Designing an antibody against a Caulobacter mRNA interferase

The target was an mRNA interferase from Caulobacter sp. BK020, a member of a class of bacterial enzymes that cut RNA.

Target sequence: MVTGGDVARGEVWLANFDPTIGREIQKTRPCVIVSPNELNTTVRTLLVVPMTTKGWVTSFRVPVVFNGKDGLLVPDQMRSIDRRRLRKKLGALAADELETLLGVVRTIFET

Starting antibody Fv: VH: QVQLVQSGAEVKKPGSSVKVSCKASGYNFNYHSIHWVRQAPGQGLEWMGVILPYYGRADYNQRFKGRVTITADESTSTAYMELSSLRSEDTAVYYCARIDLIDGDFAYWGQGTLVTVSS VL: DIVMTQTPLSLSVTPGQPASISCRSSRSIVDFFGNTDLHWYLQKPGQSPQLLIYKVSNRFIGVPDRFSGSGSGTDFTLKISRVEAEDVGVYYCSQNDQGPYTFGQGTKLEIK

Predicted starting complex, target first:
Amino acid sequence: MVTGGDVARGEVWLANFDPTIGREIQKTRPCVIVSPNELNTTVRTLLVVPMTTKGWVTSFRVPVVFNGKDGLLVPDQMRSIDRRRLRKKLGALAADELETLLGVVRTIFET
Amino acid sequence: QVQLVQSGAEVKKPGSSVKVSCKASGYNFNYHSIHWVRQAPGQGLEWMGVILPYYGRADYNQRFKGRVTITADESTSTAYMELSSLRSEDTAVYYCARIDLIDGDFAYWGQGTLVTVSS
Amino acid sequence: DIVMTQTPLSLSVTPGQPASISCRSSRSIVDFFGNTDLHWYLQKPGQSPQLLIYKVSNRFIGVPDRFSGSGSGTDFTLKISRVEAEDVGVYYCSQNDQGPYTFGQGTKLEIK
Repeated sequence: MVTGGDVARGEVWLANFDPTIGREIQKTRPCVIVSPNELNTTVRTLLVVPMTTKGWVTSFRVPVVFNGKDGLLVPDQMRSIDRRRLRKKLGALAADELETLLGVVRTIFET
Repeated sequence: QVQLVQSGAEVKKPGSSVKVSCKASGYNFNYHSIHWVRQAPGQGLEWMGVILPYYGRADYNQRFKGRVTITADESTSTAYMELSSLRSEDTAVYYCARIDLIDGDFAYWGQGTLVTVSS
Repeated sequence: DIVMTQTPLSLSVTPGQPASISCRSSRSIVDFFGNTDLHWYLQKPGQSPQLLIYKVSNRFIGVPDRFSGSGSGTDFTLKISRVEAEDVGVYYCSQNDQGPYTFGQGTKLEIK
């Protein structure tokens, strides 16, 4: 069980996404905290972007090598989750990886 | 038609260094990592490390303890592996390889570069 | 480091007969994504390794269906239902759950 005081933007956590529906990412998976720290310290839920090891490399997906593994960040499956779904901190993205991810997230919401 | 084409064979003396190149084509070089794997004569495969060219940052097998440097040049779509302080046991064929993130693992390999370290 | 142990280390097979190669990991190779990161490669004489099976049982594109993979936990098997002459070479299992990535010692397949 993870307390809210130990979570920061850019951190990579193993999180439980069950139950889910349809095409959503299921099971326990790594995800990146993308909500700002101002919110992370005040509200119970977090905005997260899941990571996968399978998928097309496109301009709206962010390639990474995390802990030696090739993967993709999947901003189009960004979710709000209760912080109690976090299981284990796996590390954090490098600054340039986080900047790239946040840029793609902003692009998804631009008009 | 992903292709990885490596530089030619090299003969080196102990204590020197070698830099092997791997030129990629048929895909967007920046968005796919390049791994390096070596094979001593008559022996198995040993993973050396990986670089994702987009970020220019490499991760290494600790066995090489700072003797290996992996880099990428985006403008030429070429990855490099440099191994320093060469010893006779570094005699091997050095491969670059790429993972297929859709349906695979190391699906694409260079042709290999024989590096011979002899006194 | 995770040690990958293959048996047998060499195998001599009459054409048309089945072959089976075992691979054991020194510990679990289930990654944080839930994948069992066990892969099989064939290195034909004088060639680079080529991917056959990824994530235990998935055939890579273009790999004949006479090749199949199975296993769970730490014990895995590559099977060839009917060995052909072009199957000659060295077979490697590998893991990429945890760095450094590691390979089995190889199993040399020969035709009788």

The site took in a loop at T53 to V57, a hydrophobic strand at V62 to V65, a charged stretch at K69 and D70, and a helix carrying D96, E97 and T100. Numbering runs sequentially along each chain. Antibody residues are marked heavy-chain or light-chain, and unmarked ones belong to the target. All structures and outcomes here were computed, and none came from an experiment. Each step edited the reference, meaning the best design so far, and was compared with it.

The first step, heavy-chain S33->R / light-chain N35->T, ranked far worse. The serine had hydrogen-bonded to D70 and the asparagine to T53, and the variant could not be placed reliably on the target. Arginine complements aspartate in charge but may have been too long for a serine's place. Either edit could have been responsible.

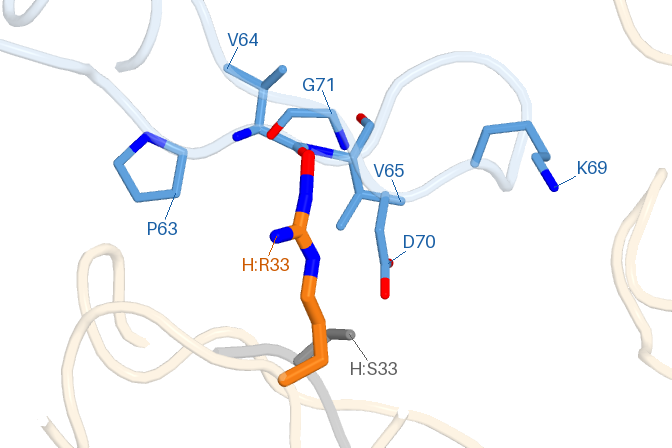
Heavy-chain S33->R near V65, K69 and D70, with the old side chain gray, the new one orange and target residues blue. Throughout, dashed lines are the polar contacts of just the one model drawn; a bond that most other predictions lack is treated as absent in the text.

Heavy-chain I99->N / light-chain F33->W also ranked far worse. The isoleucine had rested against D70, while the phenylalanine had lain against P30, M51 to T53 and K69, with a backbone hydrogen bond to R29. One edit added polarity and the other bulk, and no trustworthy pose emerged to separate their effects.

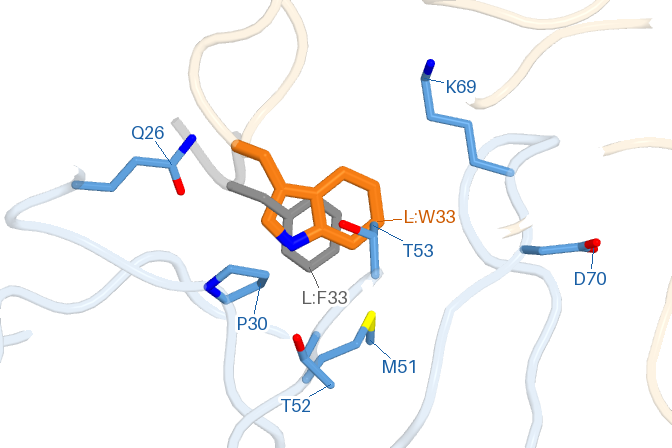
Light-chain F33->W near P30, M51, T53 and K69.

Heavy-chain Y55->N made the design more likely to bind, by the model. The tyrosine, in CDR-H2, had hydrogen-bonded to the backbone of P63 and leaned on D96 and E97. Asparagine only grazed E97, but heavy-chain Y54 gained contact with V62 and P63, and heavy-chain Y31 with S59. The smaller residue probably let its neighbour settle onto the hydrophobic strand. This design became the reference.

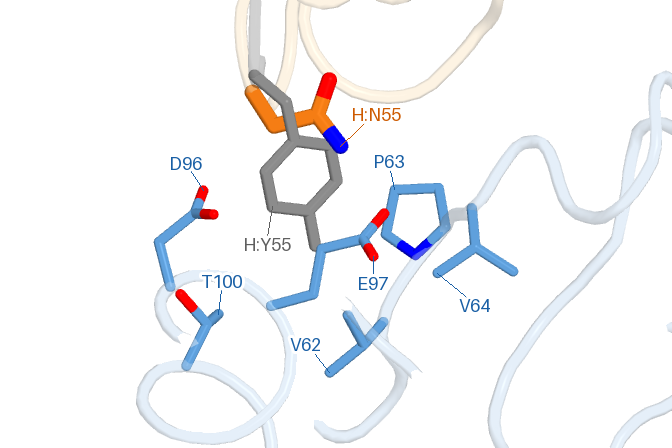
Heavy-chain Y55->N near P63, D96 and E97.

Heavy-chain L101->M / light-chain F33->W ranked better. Where leucine had touched D70 and L72, the more flexible methionine lay against T53 and G71, with a backbone-to-backbone hydrogen bond to G55. Tryptophan kept the ring's contacts with P30 and M51 to T53, reached K69 and hydrogen-bonded to the backbone of M51, plausibly through the ring NH that phenylalanine lacks. Neither edit could be credited alone, and both were carried forward. Since tryptophan fitted here, suspicion for the second step fell on heavy-chain I99->N.

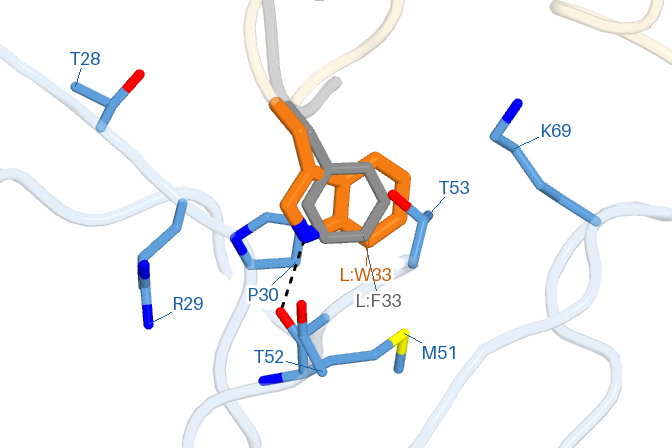
Light-chain F33->W near P30, M51, T52, T53 and K69.

With heavy-chain I102->E, the design ranked worse. This CDR-H3 isoleucine had covered G55 and W56, whereas glutamate touched K54 without forming a salt bridge. Heavy-chain Y31 gained a hold on T58, but heavy-chain H32, H35 and V50 lost V57, D70 and V65, respectively. A charge seemed a poor substitute for hydrophobic contact with the tryptophan.

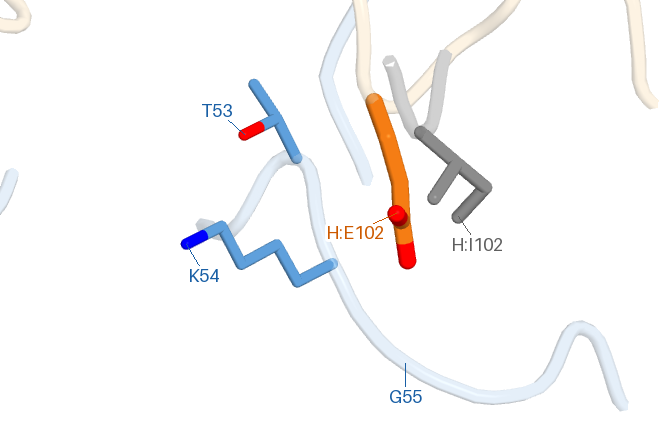
Heavy-chain I102->E near T53, K54 and G55, with the old binder laid onto the new pose.

Heavy-chain D103->L left the design far less likely to bind, by the model. The aspartate had formed a salt bridge with K54, and leucine found no lasting partner. The pose shifted, and the same heavy-chain contacts with V57, D70 and V65 disappeared. The charge pair probably helped to position the whole heavy chain.

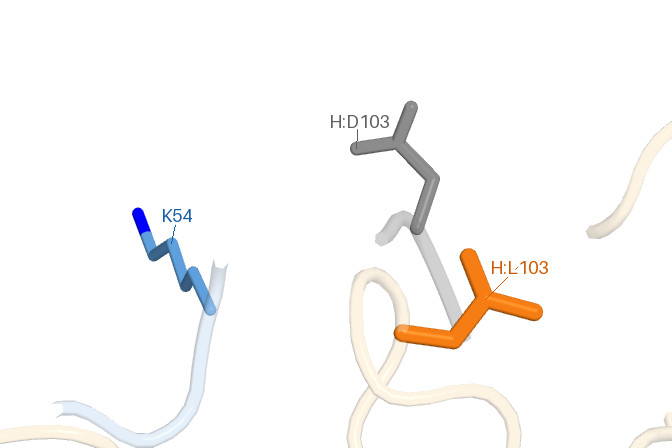
Heavy-chain D103->L near K54.

The next step, heavy-chain R57->K / light-chain G99->I, ranked worse. Arginine had paired with D96, and lysine paired with E97 instead. The glycine, in CDR-L3, had only brushed N67, and isoleucine did little more against N67 and G68. New contacts arose with T58, R29 and D70, but heavy-chain H32, H35 and V50 again lost their partners. A branched residue may have strained a loop suited to glycine, though the edit was not isolated.

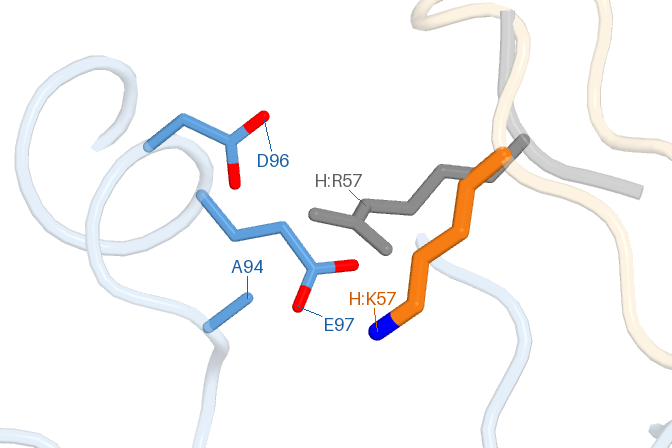
Heavy-chain R57->K near A94, D96 and E97.

Light-chain Y101->F lowered the ranking. Both rings sat against G68, but only tyrosine hydrogen-bonded to its backbone. Because the two side chains differ by just a hydroxyl, that bond was the likely reason.

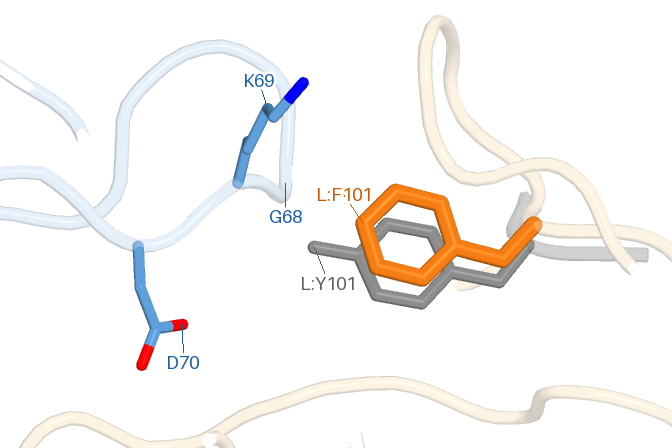
Light-chain Y101->F near G68, K69 and D70.

Heavy-chain R57->K / I99->Q ranked far worse. In the reference, the arginine had bridged to D96 and the isoleucine had only skimmed D70. The variant had no dependable pose. As in the second step, an amide had replaced this isoleucine, which hinted at a role beyond its small target contact.

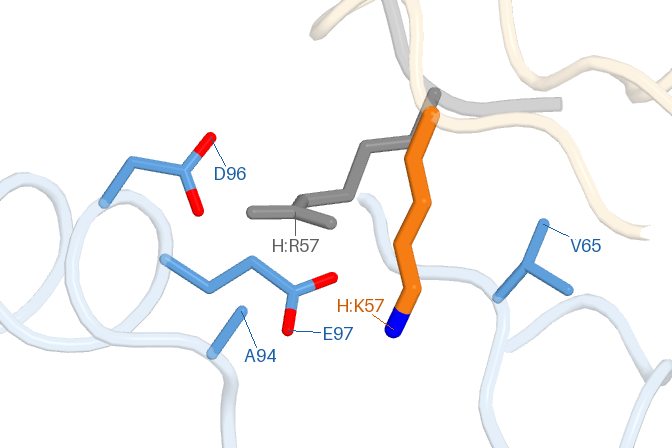
Heavy-chain R57->K near V65, D96 and E97.

Heavy-chain Y54->F / I99->Q was likewise far less likely to bind, by the model. The tyrosine had lain across V62, P63 and T100, and again no reliable complex was predicted. Every polar replacement of heavy-chain I99 had now lost the pose, each with a different companion edit. The isoleucine perhaps supported the shape of CDR-H3, although it was never changed alone.

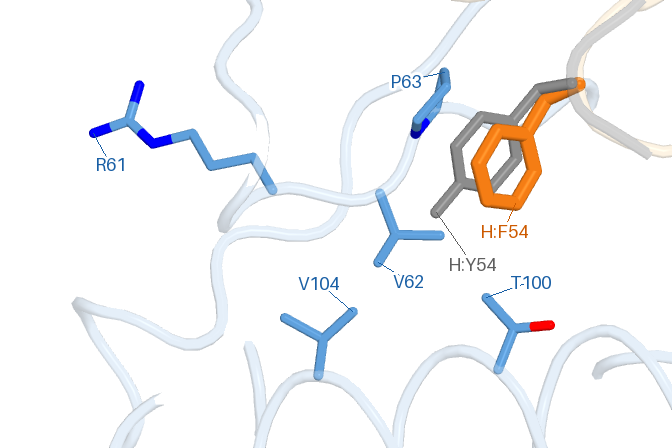
Heavy-chain Y54->F near V62, P63 and T100, with the variant laid onto the earlier design's pose.

Heavy-chain Y54->F / light-chain Y101->F fell far below the reference. The heavy-chain ring kept P63 and T100 but lost V62. The light-chain ring touched G68 and K69 but lacked its hydrogen bond. Heavy-chain I102 also left W56, and light-chain N96 lost its backbone bond to K69. The drop exceeded that for light-chain Y101->F alone, suggesting that the heavy-chain hydroxyl mattered too, at least in this combination.

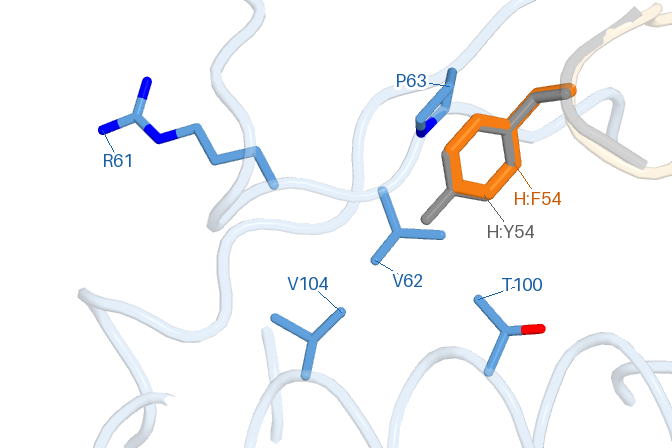
Heavy-chain Y54->F near R61, V62, P63 and T100.

Light-chain F32->P left the ranking about the same. Proline kept the CDR-L1 contacts with P30 and L90 but did not reach L14. Heavy-chain Y54 traded its V62 contact for a hydrogen bond to the backbone of P63, and heavy-chain N55 lost the hydrogen bond it made to E97 in the reference. A smaller nonpolar ring apparently sufficed, but the edit was not kept.

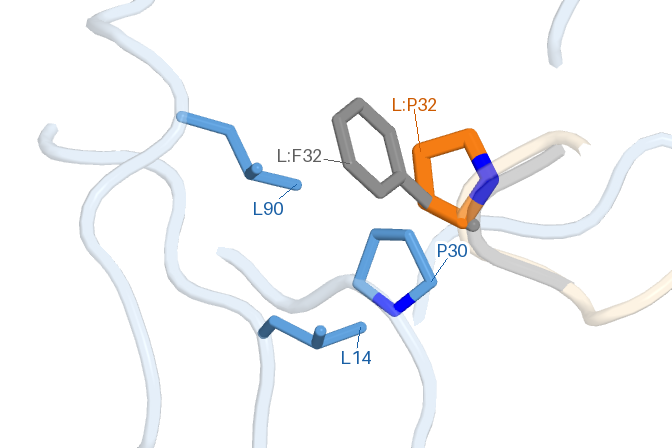
Light-chain F32->P near L14, P30 and L90.

Heavy-chain M101->K / light-chain N96->E ranked far worse. Methionine had sat against T53 and G71, and the asparagine had bonded to K69 through its backbone. The variant could not be positioned with any confidence. Although D70 and K69 offered opposite charges nearby, burying new charges is costly unless they pair closely, and either edit may have paid that cost.

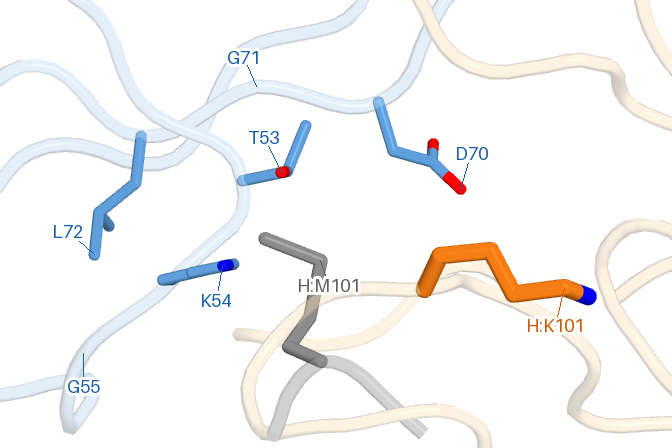
Heavy-chain M101->K near T53, G55, D70 and G71.

Heavy-chain R57->K on its own made no real difference to the ranking, and arginine stayed. Lysine reproduced both the salt bridge with D96 and the contact with E97, so either positive residue seemed adequate. This pointed to light-chain G99->I and heavy-chain I99->Q as the likelier causes of the earlier losses involving this lysine.

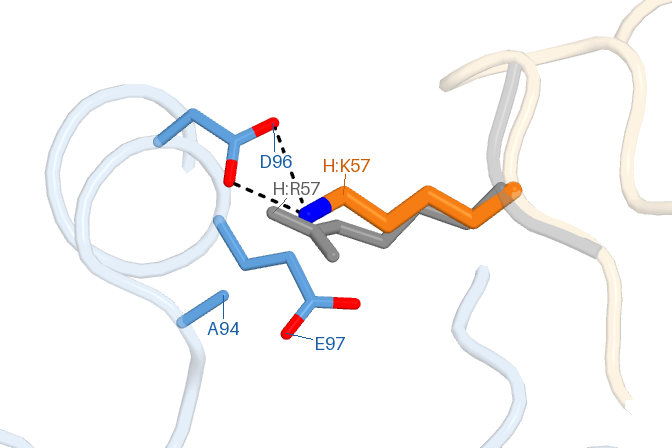
Heavy-chain R57->K near A94, D96 and E97.

Light-chain D31->T / N96->P made binding far less likely, by the model. Both original residues had held K69, the aspartate by a salt bridge and the asparagine by a backbone hydrogen bond. No credible pose remained. Threonine removed the charge and proline constrained the backbone, so the grip on K69 may have been weakened from both sides.

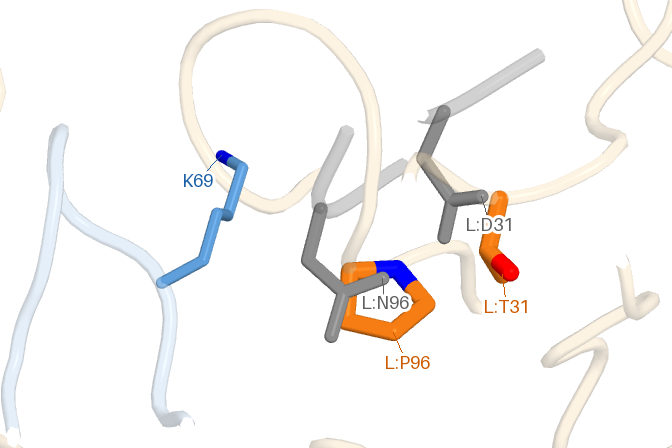
Light-chain D31->T / N96->P near K69.

Heavy-chain Y31->I ranked worse. Isoleucine touched V57 and P63 just as tyrosine had, so the local contacts did not explain the drop. Further off, heavy-chain Y54 lost V62 and T100 and heavy-chain N55 lost its bond to E97, against gains at the P63 backbone and R29. The larger ring may have helped to seat CDR-H2.

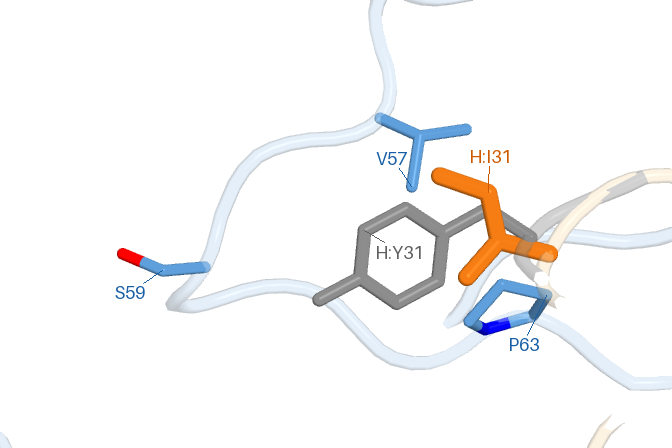
Heavy-chain Y31->I near V57, S59 and P63.

Heavy-chain Y54->F / R57->E also ranked worse. Phenylalanine retained the contacts with V62, P63 and T100, but glutamate gave up the salt bridge with D96 and brought a negative charge close to E97. Repulsion was the natural explanation, though the missing hydroxyl may have contributed.

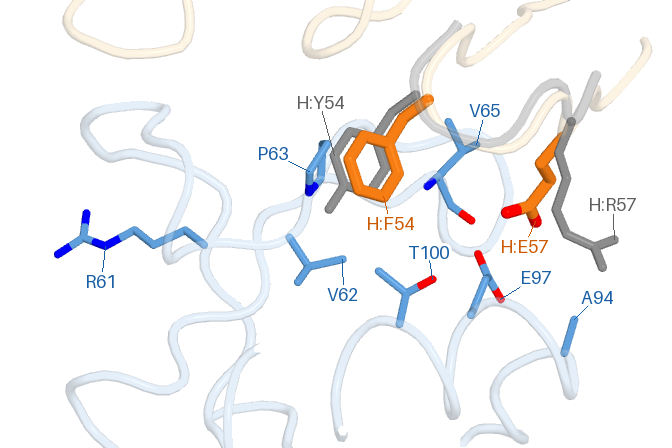
Heavy-chain Y54->F / R57->E near V62, P63, E97 and T100.

The best design overall was the reference from the fourth step, carrying heavy-chain Y55->N / L101->M and light-chain F33->W. It ranked far better than the start, and its predicted interface was moderately confident.

Final design: VH: QVQLVQSGAEVKKPGSSVKVSCKASGYNFNYHSIHWVRQAPGQGLEWMGVILPYNGRADYNQRFKGRVTITADESTSTAYMELSSLRSEDTAVYYCARIDMIDGDFAYWGQGTLVTVSS VL: DIVMTQTPLSLSVTPGQPASISCRSSRSIVDFWGNTDLHWYLQKPGQSPQLLIYKVSNRFIGVPDRFSGSGSGTDFTLKISRVEAEDVGVYYCSQNDQGPYTFGQGTKLEIK

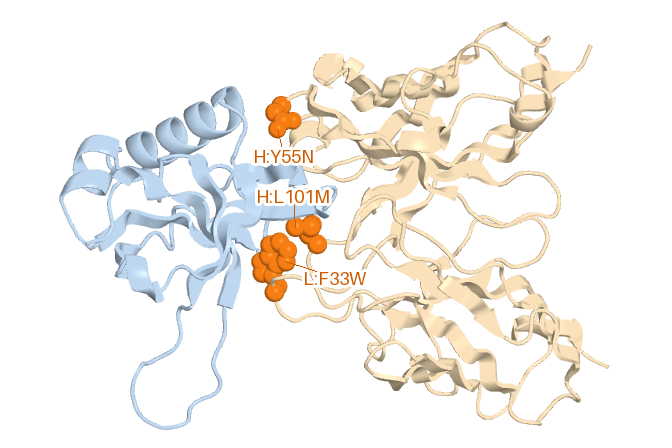
The final complex, with the target pale blue, the binder pale orange and side chains that differ from the start as orange spheres.

The predictions favored a binder that answered the target's charges. K54 called for an acid at heavy-chain 103, and D96 and E97 suited arginine or lysine at heavy-chain 57. K69 was held by light-chain D31 and D37 and the backbone of light-chain N96, while D70 took hydrogen bonds from heavy-chain S33 and H35. The backbone of G68 favored the hydroxyl of light-chain Y101.

Around these polar contacts, the predictions favored hydrophobic cover: tyrosines at heavy-chain 31 and 54 beside P63, leucine at heavy-chain 52 along the strand, and isoleucine at heavy-chain 102 against W56. Small, polar asparagine did better than tyrosine at heavy-chain 55. Methionine at heavy-chain 101 and tryptophan at light-chain 33, flanking T53, were favored as a pair, and light-chain 32 tolerated a smaller ring.

The changes to avoid, by the model, were removing the acid facing K54, putting an acid at heavy-chain 102 and dropping the hydroxyl facing G68. On the weaker evidence of paired edits, the predictions also argued against a polar residue at heavy-chain 99, bulk at heavy-chain 33 or light-chain 99, a new charge at heavy-chain 101, an acid facing E97, and any disturbance of the residues holding K69.